The target is a SAM domain-containing protein from a fungus of the family Mycenaceae, and the sequence used here may be just one domain of it. The site is a largely helical surface where hydrophobic side chains lie among charged ones, extending to the C-terminus. The binder is an antibody Fv.

Target sequence: MSSQSAARSISIAGKTIPVPVLTVEKFCTEYALGEEIQKLLEDAKFQSAGALLEVAEGDLEKAGFKLGQIAELKRALREFLAPELAK

Starting design: VH: QVQLQQSGAEVKKPGESLKISCKGSGYSFTGFIFGWVRQMPGKGLEWMGIIVANLDEIRYSPSFQGQVTISADKSISTAYMQWSSLKASDTAMYYCARYDLFPRKGGRPRITLVMGIWGQGTMVTVSS VL: DIQMTQSPSTLSASVGDRVTITCRASQSIGSDLAWYQQKPGKAPKLLIYQASNLQSGVPSRFSGSESGTEFTLTISSLQPDDFATYYCQQRYSLPRTFGQGTKLEIK

The two are predicted to dock like this:
């Protein structure tokens, strides 16, 4: 399965450079996800919170996430998006 | 390669129902976030609403709240727009688009959502 | 609702010209503005996001700027492919209002 890595970027000197919107570490801290979920995200090689929006729930299960951890991830993603969706 | 394929043109009578579709192919960072835009003949663009399919989050423009239903089937990467009772004033081109996430300067949230890839449009004609 | 007023409504120009299209918001919207290009019979195409960031694949002759509530799309040297209708859109609040459009014509 391939994914597009350039969905988030900034422009510097006319070049577009991918930038993590919110790192896994900061995401887990900001949204109270705890160390176990953070380790699972890091072991699965997620680099940012935004990448989770492109992943099916079944893929998270295969990566070792349990039902309750997936529910917490969805809560955190809703809180992450809520200000942009309210605008 | 990411593409959006919309269902074909529709010719309907007032009062009939209609469901049009927008199917995504390929993978992208924002592949489950879709929006809809109306363009009446000879007129400009009108934002109708957004769906975040993975989270079942939907927002409508107030002008379209209660007038249409936005939905999605994540298993087939397809977004839908549905009317229960069409009016002649619904005659328009309807575009779907996939949202892309971009970094945002200052404030919260730290992202912005913008319509990056658009479908070809579905022409809906409603006439008596 | 936030009104987005584009000017001019129609702009006539020649290949090679520098053109400027303006979009004014009825209140502050920060940098939450995008520019789109639409050719007849075709879907809109994203050109610029967050007021000044050029979308991947868009020629560098396109640029965006902001000052207060005024936002500007500039094409530094018009090419034949650039004759189209241009729309701004704010994403500061609901509804995500588009401007009325600016039609850029030959001559």
């Amino acid at each position: 399965m391939s994914s597009q890595s350039a969905a988030r970027s900034i422009s510097i000197a006319g070049k577009t450079i991918p930038v993590p919107v919110l790192t896994v570490e900061k995401f887990c801290t900001e949204y109270a996800l705890g160390e176990e979920i953070q380790k699972l995200l890091e072991d699965a090689k997620f680099q940012s919170a935004g990448a989770l929006l492109e992943v099916a729930e079944g893929d998270l299960e295969k990566a070792g996430f349990k039902l309750g951890q997936i529910a917490e991830l969805k809560r955190a993603l809703r809180e992450f998006l809520a200000p942009e969706l309210a605008k | 390669q990411v593409q959006l394929q919309q269902s074909g043109a529709e010719v309907k009578k007032p009062g009939e129902s209609l469901k049009i579709s927008c199917k995504g192919s390929g993978y992208s960072f924002t592949g489950f976030i879709f929006g809809w835009v109306r363009q009446m003949p000879g007129k400009g663009l009108e934002w109708m609403g957004i769906i975040v399919a993975n989270l079942d989050e939907i927002r409508y423009s107030p002008s379209f709240q209660g007038q249409v239903t936005i939905s999605a089937d994540k298993s087939i990467s397809t977004a839908y727009m549905q009317w229960s009772s069409l009016k002649a004033s619904d005659t328009a081109m309807y575009y779907c688009a996939r949202y892309d996430l971009f970094p945002r300067k200052g404030g919260r949230p730290r992202i912005t959502l913008v319509m990056g890839i658009w479908g070809q449009g579905t022409m809906v004609t409603v006439s008596s | 609702d936030i009104q987005m007023t584009q000017s001019p409504s129609t702009l006539s120009a020649s290949v090679g010209d520098r053109v400027t299209i303006t979009c004014r918001a009825s209140q502050s919207i920060g940098s939450d503005l995008a520019w789109y290009q639409q050719k007849p019979g075709k879907a809109p195409k994203l050109l610029i996001y967050q007021a000044s960031n050029l979308q991947s694949g868009v020629p560098s002759r396109f640029s965006g700027s902001e000052s207060g509530t005024e936002f500007t799309l500039t094409i530094s040297s018009l090419q034949p492919d650039d004759f189209a209708t241009y729309y701004c859109q704010q994403r500061y609040s609901l509804p995500r209002t588009f401007g009325q459009g600016t039609k850029l014509e030959i001559k």

All structures and binding outcomes here are computed, not measured. Binder residues are marked VH or VL and numbered sequentially along each chain, rather than by an antibody scheme; unmarked residues belong to the target. Each round is compared with the baseline, the best design so far.

Round 1. In CDR-H2, VH Leu55 nestles among Leu53, Lys74, Leu77 and Arg78, while VH Thr112 in CDR-H3 hydrogen-bonds to Glu84. Should I expect VH Leu55→His with VH Thr112→Ser to boost binding?

Prediction: No, expect a steep decline. No reliable pose emerges. Polar histidine may suit this greasy patch poorly, though either substitution could be responsible.

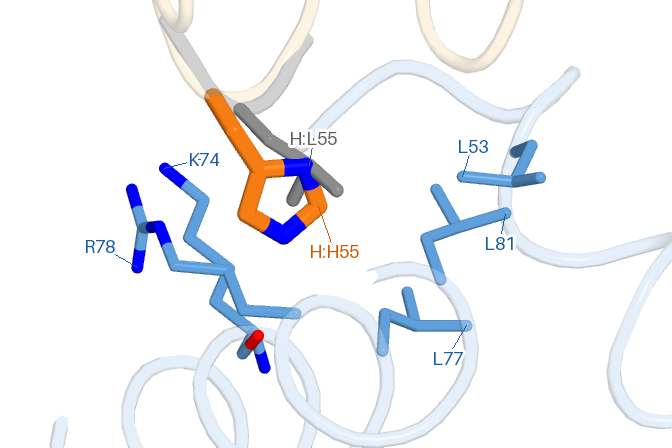
VH Leu55→His overlaid on the baseline pose near Leu53, Lys74, Leu77 and Arg78, with the old side chain gray, the new one orange and target residues blue. Each close-up shows one of several predicted models, with close polar atoms joined by dashes; only those that persist from model to model count as bonds in the text.

Round 2. Neither VH Gly31 in CDR-H1 nor the framework residue VL Tyr49 consistently touches the target. Does VH Gly31→Phe with VL Tyr49→Gly improve binding?

Prediction: No, it makes binding worse. The pose is uncertain, so contacts cannot explain why.

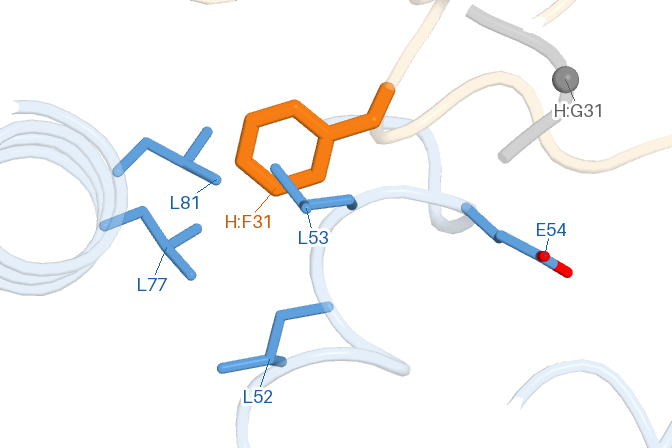
VH Gly31→Phe overlaid on the baseline pose near Leu53 and Glu54.

Round 3. VH Thr30 grazes Glu54, and VH Asn54 hydrogen-bonds to the Leu53 backbone. Is VH Thr30→Ser with VH Asn54→Phe a gain, a loss or neutral for binding?

Prediction: Gain. The serine hydrogen-bonds to the backbone of Val55 and Ala56, and the phenylalanine lies against Glu57, Lys74 and Leu77. The ring probably buries leucine and the hydrocarbon stems of the charged residues. Both substitutions enter the baseline.

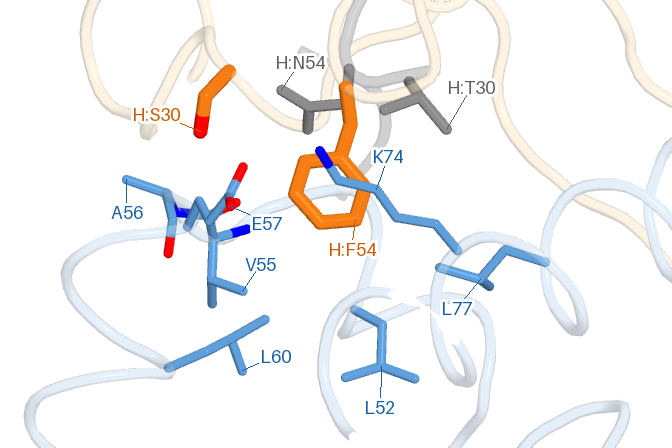
VH Asn54→Phe and Thr30→Ser with Val55, Ala56, Glu57, Lys74 and Leu77.

Round 4. VH Gly31 now shares a backbone hydrogen bond with Leu53. VH Leu113 rests on Glu84 and bonds to it through its own backbone. With VH Gly31→Arg and VH Leu113→His, would the complex be more or less stable?

Prediction: Much less stable. No dependable pose is found. Disturbing two backbone-bonded positions at once may be the trouble.

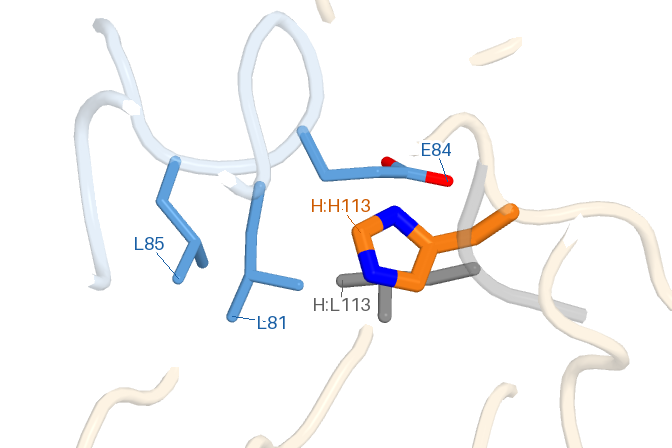
VH Leu113→His near Leu81, Glu84 and Leu85.

Round 5. VH Leu113 holds Glu84, and VL Tyr92 in CDR-L3 leans on Lys87. Should I expect VH Leu113→Asn with VL Tyr92→Glu to boost binding?

Prediction: No, expect a large decline. The asparagine still touches Glu84 but loses the backbone bond, and the glutamate forms no lasting contact. The pose shifts, and packing on Phe80 and Leu85 is reduced. Both substitutions remove nonpolar surface, which may loosen the fit.

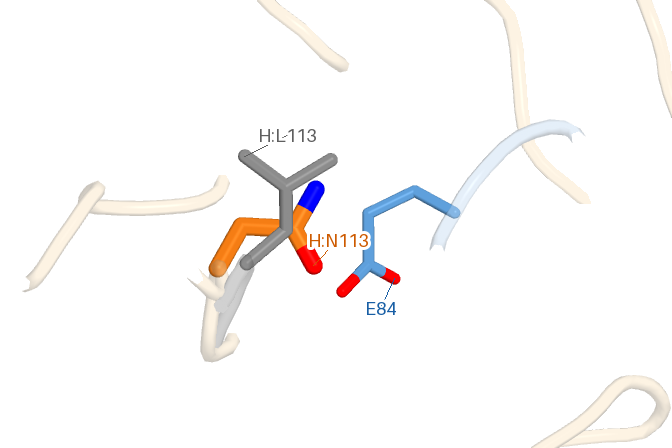
VH Leu113→Asn beside Glu84, with the old binder overlaid on the new pose.

Round 6. VH Pro109 sits against Pro83 and Lys87, and VL Ser93 also meets Lys87. Does VH Pro109→Asp with VL Ser93→Arg improve binding?

Prediction: No, it's roughly neutral. The aspartate reaches Leu22 and forms a salt bridge with Lys26, but the arginine only brushes Lys87, and VL Leu94 loses its backbone bond there. These effects may cancel.

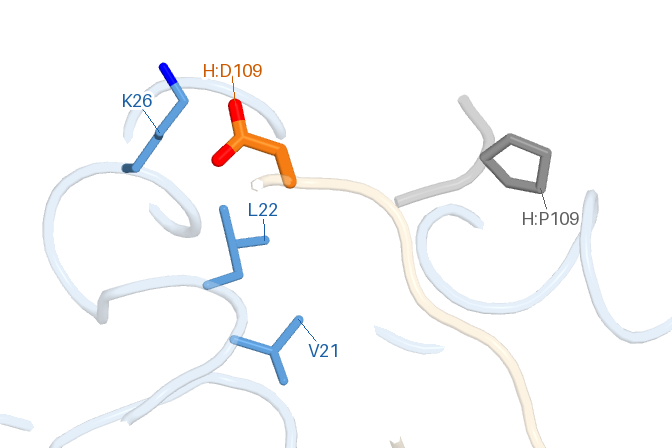
VH Pro109→Asp near Leu22 and Lys26, with the old binder overlaid on the new pose.

Round 7. VH Arg108 has no consistent partner in this baseline, while VH Pro109 touches Pro83 and Lys87. Is VH Arg108→Pro with VH Pro109→Asp a gain, a loss or neutral?

Prediction: Neutral. Neither new residue engages the target, and some packing on Val21, Phe80 and Leu85 disappears. The contacts don't explain why this costs so little.

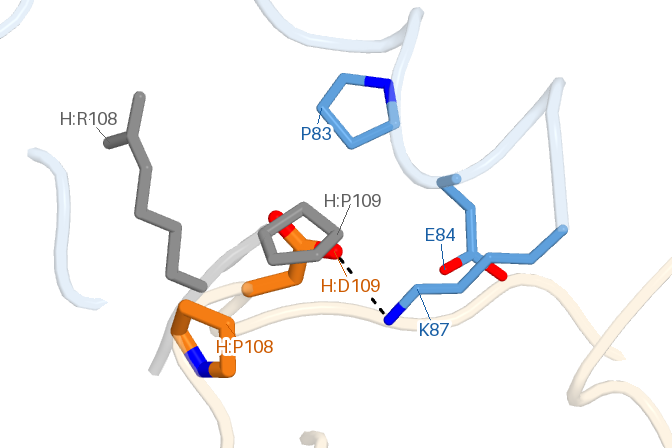
VH Arg108→Pro and Pro109→Asp near Pro83, Glu84 and Lys87.

Round 8. VH Phe54 covers Glu57, Lys74 and Leu77, and VH Pro109 still meets Pro83 and Lys87. With VH Phe54→Val and VH Pro109→Arg, would the complex be more or less stable?

Prediction: Less stable. The pose moves, and valine reaches only Lys74. The arginine pairs with Glu84 but sits near the like-charged Lys87. Lost packing and repulsion could both contribute.

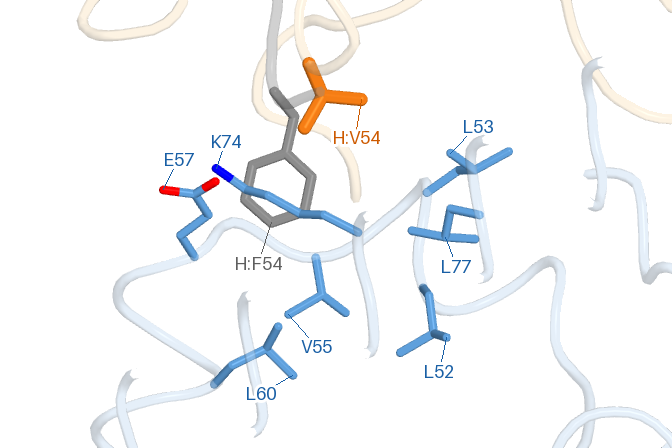
VH Phe54→Val near Glu57, Lys74 and Leu77.

Round 9. VH Phe32 only skims Leu53, while VL Leu94 packs against Lys87 and shares a backbone bond with it. Should I expect VH Phe32→Ala with VL Leu94→Lys to boost binding?

Prediction: No, expect no change. The alanine makes a backbone bond with Leu53, and the lysine keeps the Lys87 contacts while bonding to the backbone of Leu85 and Ala86. The extra bonds bring no clear benefit, but the ring seems dispensable.

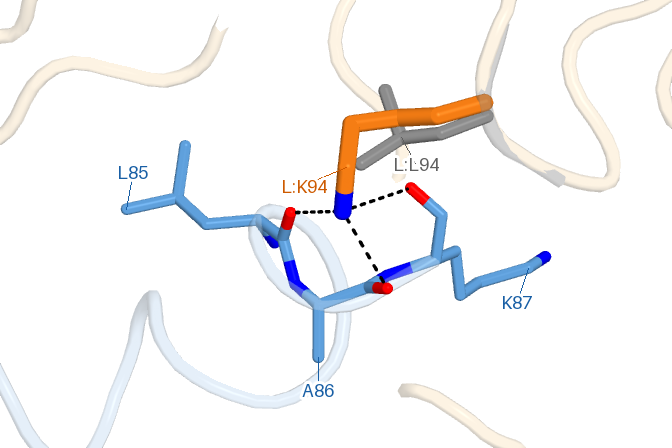
VL Leu94→Lys with Leu85, Ala86 and Lys87, the old binder overlaid on the new pose.

Round 10. VH Phe32 and VH Arg59 make glancing contact with Leu53 and Leu85, respectively. Does VH Phe32→Tyr with VH Arg59→Tyr improve binding?

Prediction: No, it makes binding worse. VH Tyr59 settles on Leu85, but VH Tyr32 finds no steady partner. The pose shifts and sheds contacts with Val21, Phe80 and Leu81, probably giving up more than it gains.

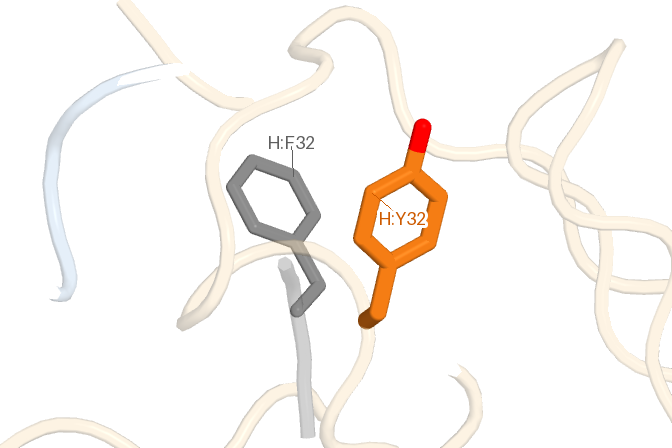
VH Phe32→Tyr, the old binder overlaid on the new pose, with no target residue close enough to draw.

Round 11. VH Phe32 lightly touches Leu53, and VH Ile111 lies against Val21, Phe80 and Glu84. Is VH Phe32→Gly with VH Ile111→Pro a gain, a loss or neutral?

Prediction: Gain. The glycine bonds backbone to backbone with Leu53, and VH Gly31 does so with Glu54. The proline keeps Val21 and Phe80. Glycine may let CDR-H1 settle closer while proline stiffens CDR-H3. Alanine made the same Leu53 bond in a neutral round, so that bond alone is an unlikely explanation. Both substitutions are carried forward.

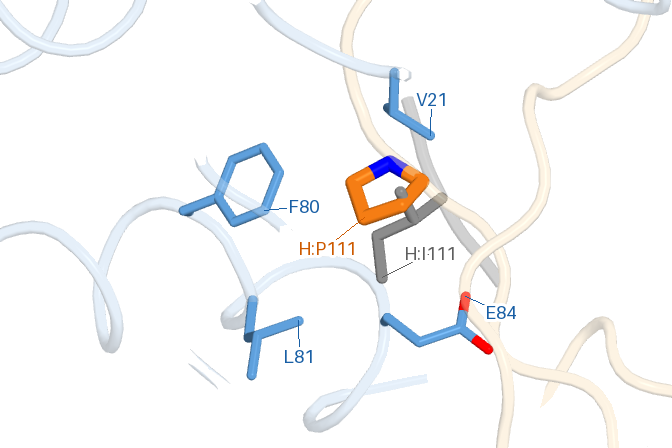
VH Ile111→Pro with Val21, Phe80 and Glu84.

Round 12. VH Gly31 has its backbone bond with Glu54, which VH Gly32 flanks with one to Leu53, and VH Thr112 only grazes Glu84. With VH Gly31→Arg and VH Thr112→Asn, would the complex be more or less stable?

Prediction: Less stable. The arginine gains a salt bridge with Asp59, but the asparagine loses touch with the target. The pose shifts, VH Gly32 loses its bond, and VH Phe29 leaves Phe46 and Asp59. A bulky residue at VH 31 may disrupt the loop's fit.

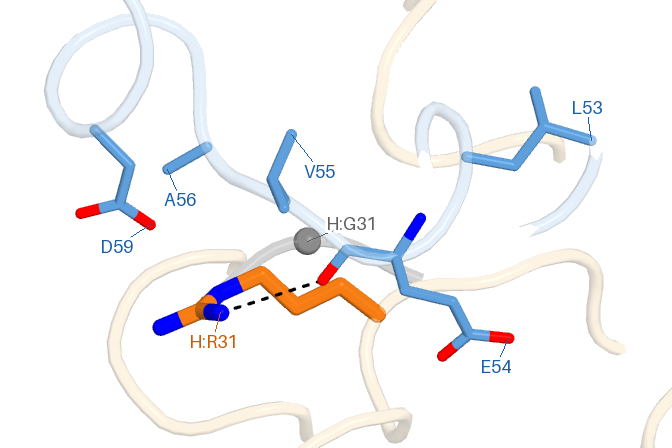
VH Gly31→Arg with Glu54, Ala56 and Asp59.

Round 13. VH Ser30 brushes Glu54, Ala56 and Asp59, and VH Ile33 rests on Leu53. Should I expect VH Ser30→Tyr with VH Ile33→Leu to boost binding?

Prediction: No, expect a decline. The leucine keeps Leu53 and the tyrosine covers Val55 and Ala56, but VH Phe29 loses Phe46, Glu54 and Val55. The new ring may displace its neighbor.

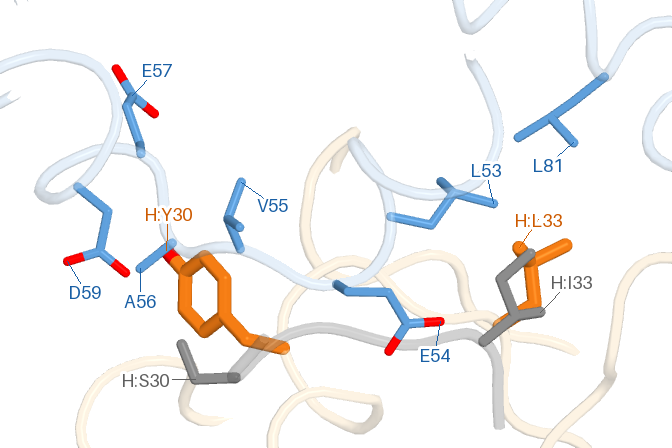
VH Ser30→Tyr and Ile33→Leu near Leu53, Glu54, Val55 and Ala56.

Round 14. VH Ser30 sits loosely by Glu54, Ala56 and Asp59, and VH Phe102 just reaches Val21. Does VH Ser30→Thr with VH Phe102→Leu improve binding?

Prediction: No, it's roughly neutral. The threonine adds a backbone bond with Glu54, the leucine remains peripheral, and VL Arg96 loses a salt bridge with Glu84. Either small hydroxyl residue seems acceptable at VH 30.

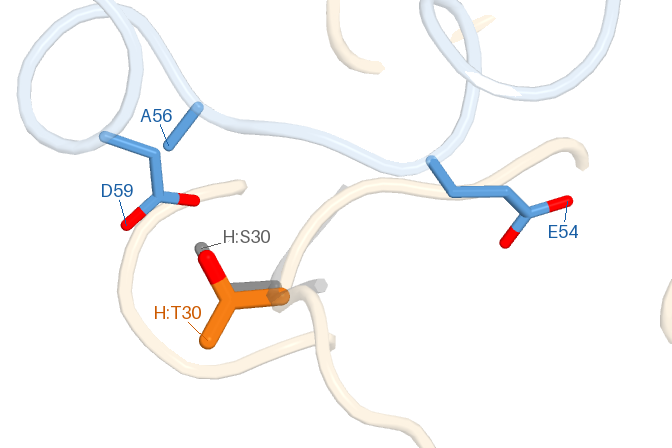
VH Ser30→Thr with Glu54, Ala56 and Asp59.

Round 15. VH Glu57 forms a salt bridge with Arg78 and touches Leu85, while VL Asp32 in CDR-L1 pairs with Lys87. Is VH Glu57→Trp with VL Asp32→Ala a gain, a loss or neutral?

Prediction: Neutral. Both salt bridges go, but tryptophan spreads over Arg78, Leu81 and Leu85. Added packing plausibly offsets the lost charge pairs.

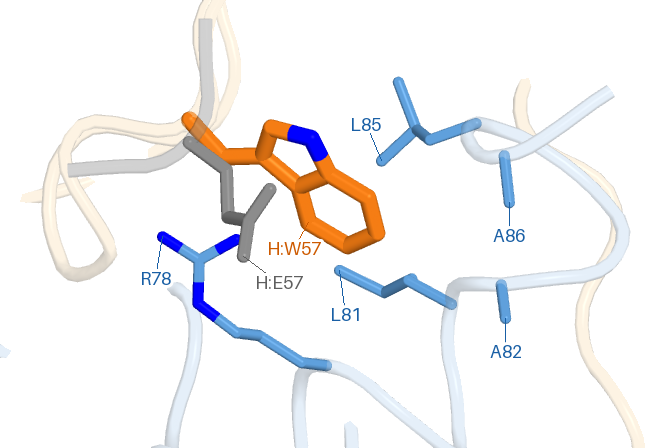
VH Glu57→Trp with Arg78, Leu81 and Leu85.

Round 16. VH Arg108 still lacks a steady partner, and VH Pro109 now skims Val21 and Phe80. With VH Arg108→Pro and VH Pro109→Asp on this baseline, would the complex be more or less stable?

Prediction: More stable. The proline makes no lasting contact and the aspartate only brushes Leu22 and Phe80, so contacts don't explain the gain. The same pair was neutral in round 7, and perhaps shapes the loop differently now that VH Pro111 is present. Both substitutions are kept.

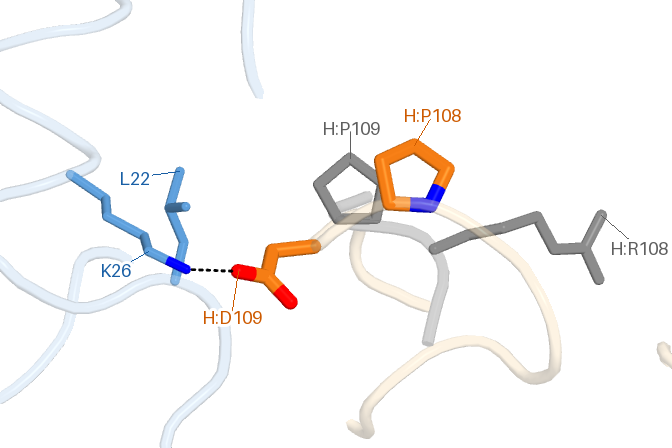
VH Arg108→Pro and Pro109→Asp near Leu22 and Lys26.

The round 16 design is the best overall, carrying VH Thr30→Ser, Phe32→Gly, Asn54→Phe, Arg108→Pro, Pro109→Asp and Ile111→Pro. It is predicted to bind far better than the start, with moderate confidence in the modelled interface.

Final design: VH: QVQLQQSGAEVKKPGESLKISCKGSGYSFSGGIFGWVRQMPGKGLEWMGIIVAFLDEIRYSPSFQGQVTISADKSISTAYMQWSSLKASDTAMYYCARYDLFPRKGGPDRPTLVMGIWGQGTMVTVSS VL: DIQMTQSPSTLSASVGDRVTITCRASQSIGSDLAWYQQKPGKAPKLLIYQASNLQSGVPSRFSGSESGTEFTLTISSLQPDDFATYYCQQRYSLPRTFGQGTKLEIK

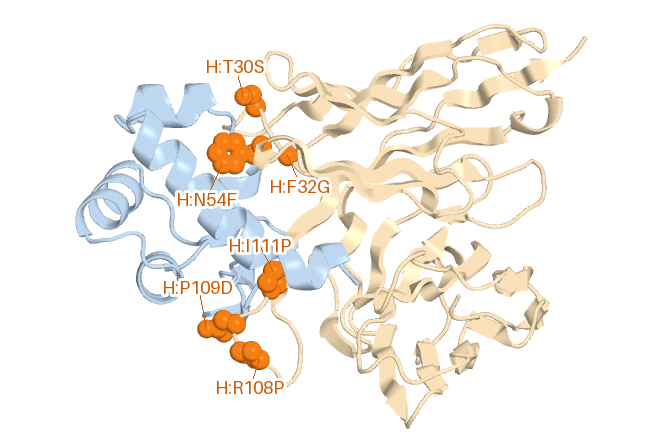
The final complex, target pale blue and binder pale orange, with side chains that differ from the start as orange spheres.

So what does this target want? Substitutions came in pairs, so individual credit is tentative. The predictions favor substantial hydrophobic side chains against Leu53, Lys74 and Leu77, supplied by VH Phe54 and Leu55. They favor a CDR-H1 that is small at VH 30 to 32, with glycines bonding to the backbone of Leu53 and Glu54 and VH Phe29 resting on Phe46 and Val55. VH Leu101 and Pro111 provide nonpolar cover for Phe80, the proline also reaching Val21.

Glu84 is held by VH Thr112, the VH Leu113 backbone, and the positive charges of VH Arg104 and VL Arg91. The salt bridges from VH Glu57 to Arg78 and VL Asp32 to Lys87 appear exchangeable for packing. The predictions argue against bulk at VH 30 or 31, shrinking VH Phe54, polar replacements for VH Leu55 or Leu113, and new contacts that come at the cost of the established pose.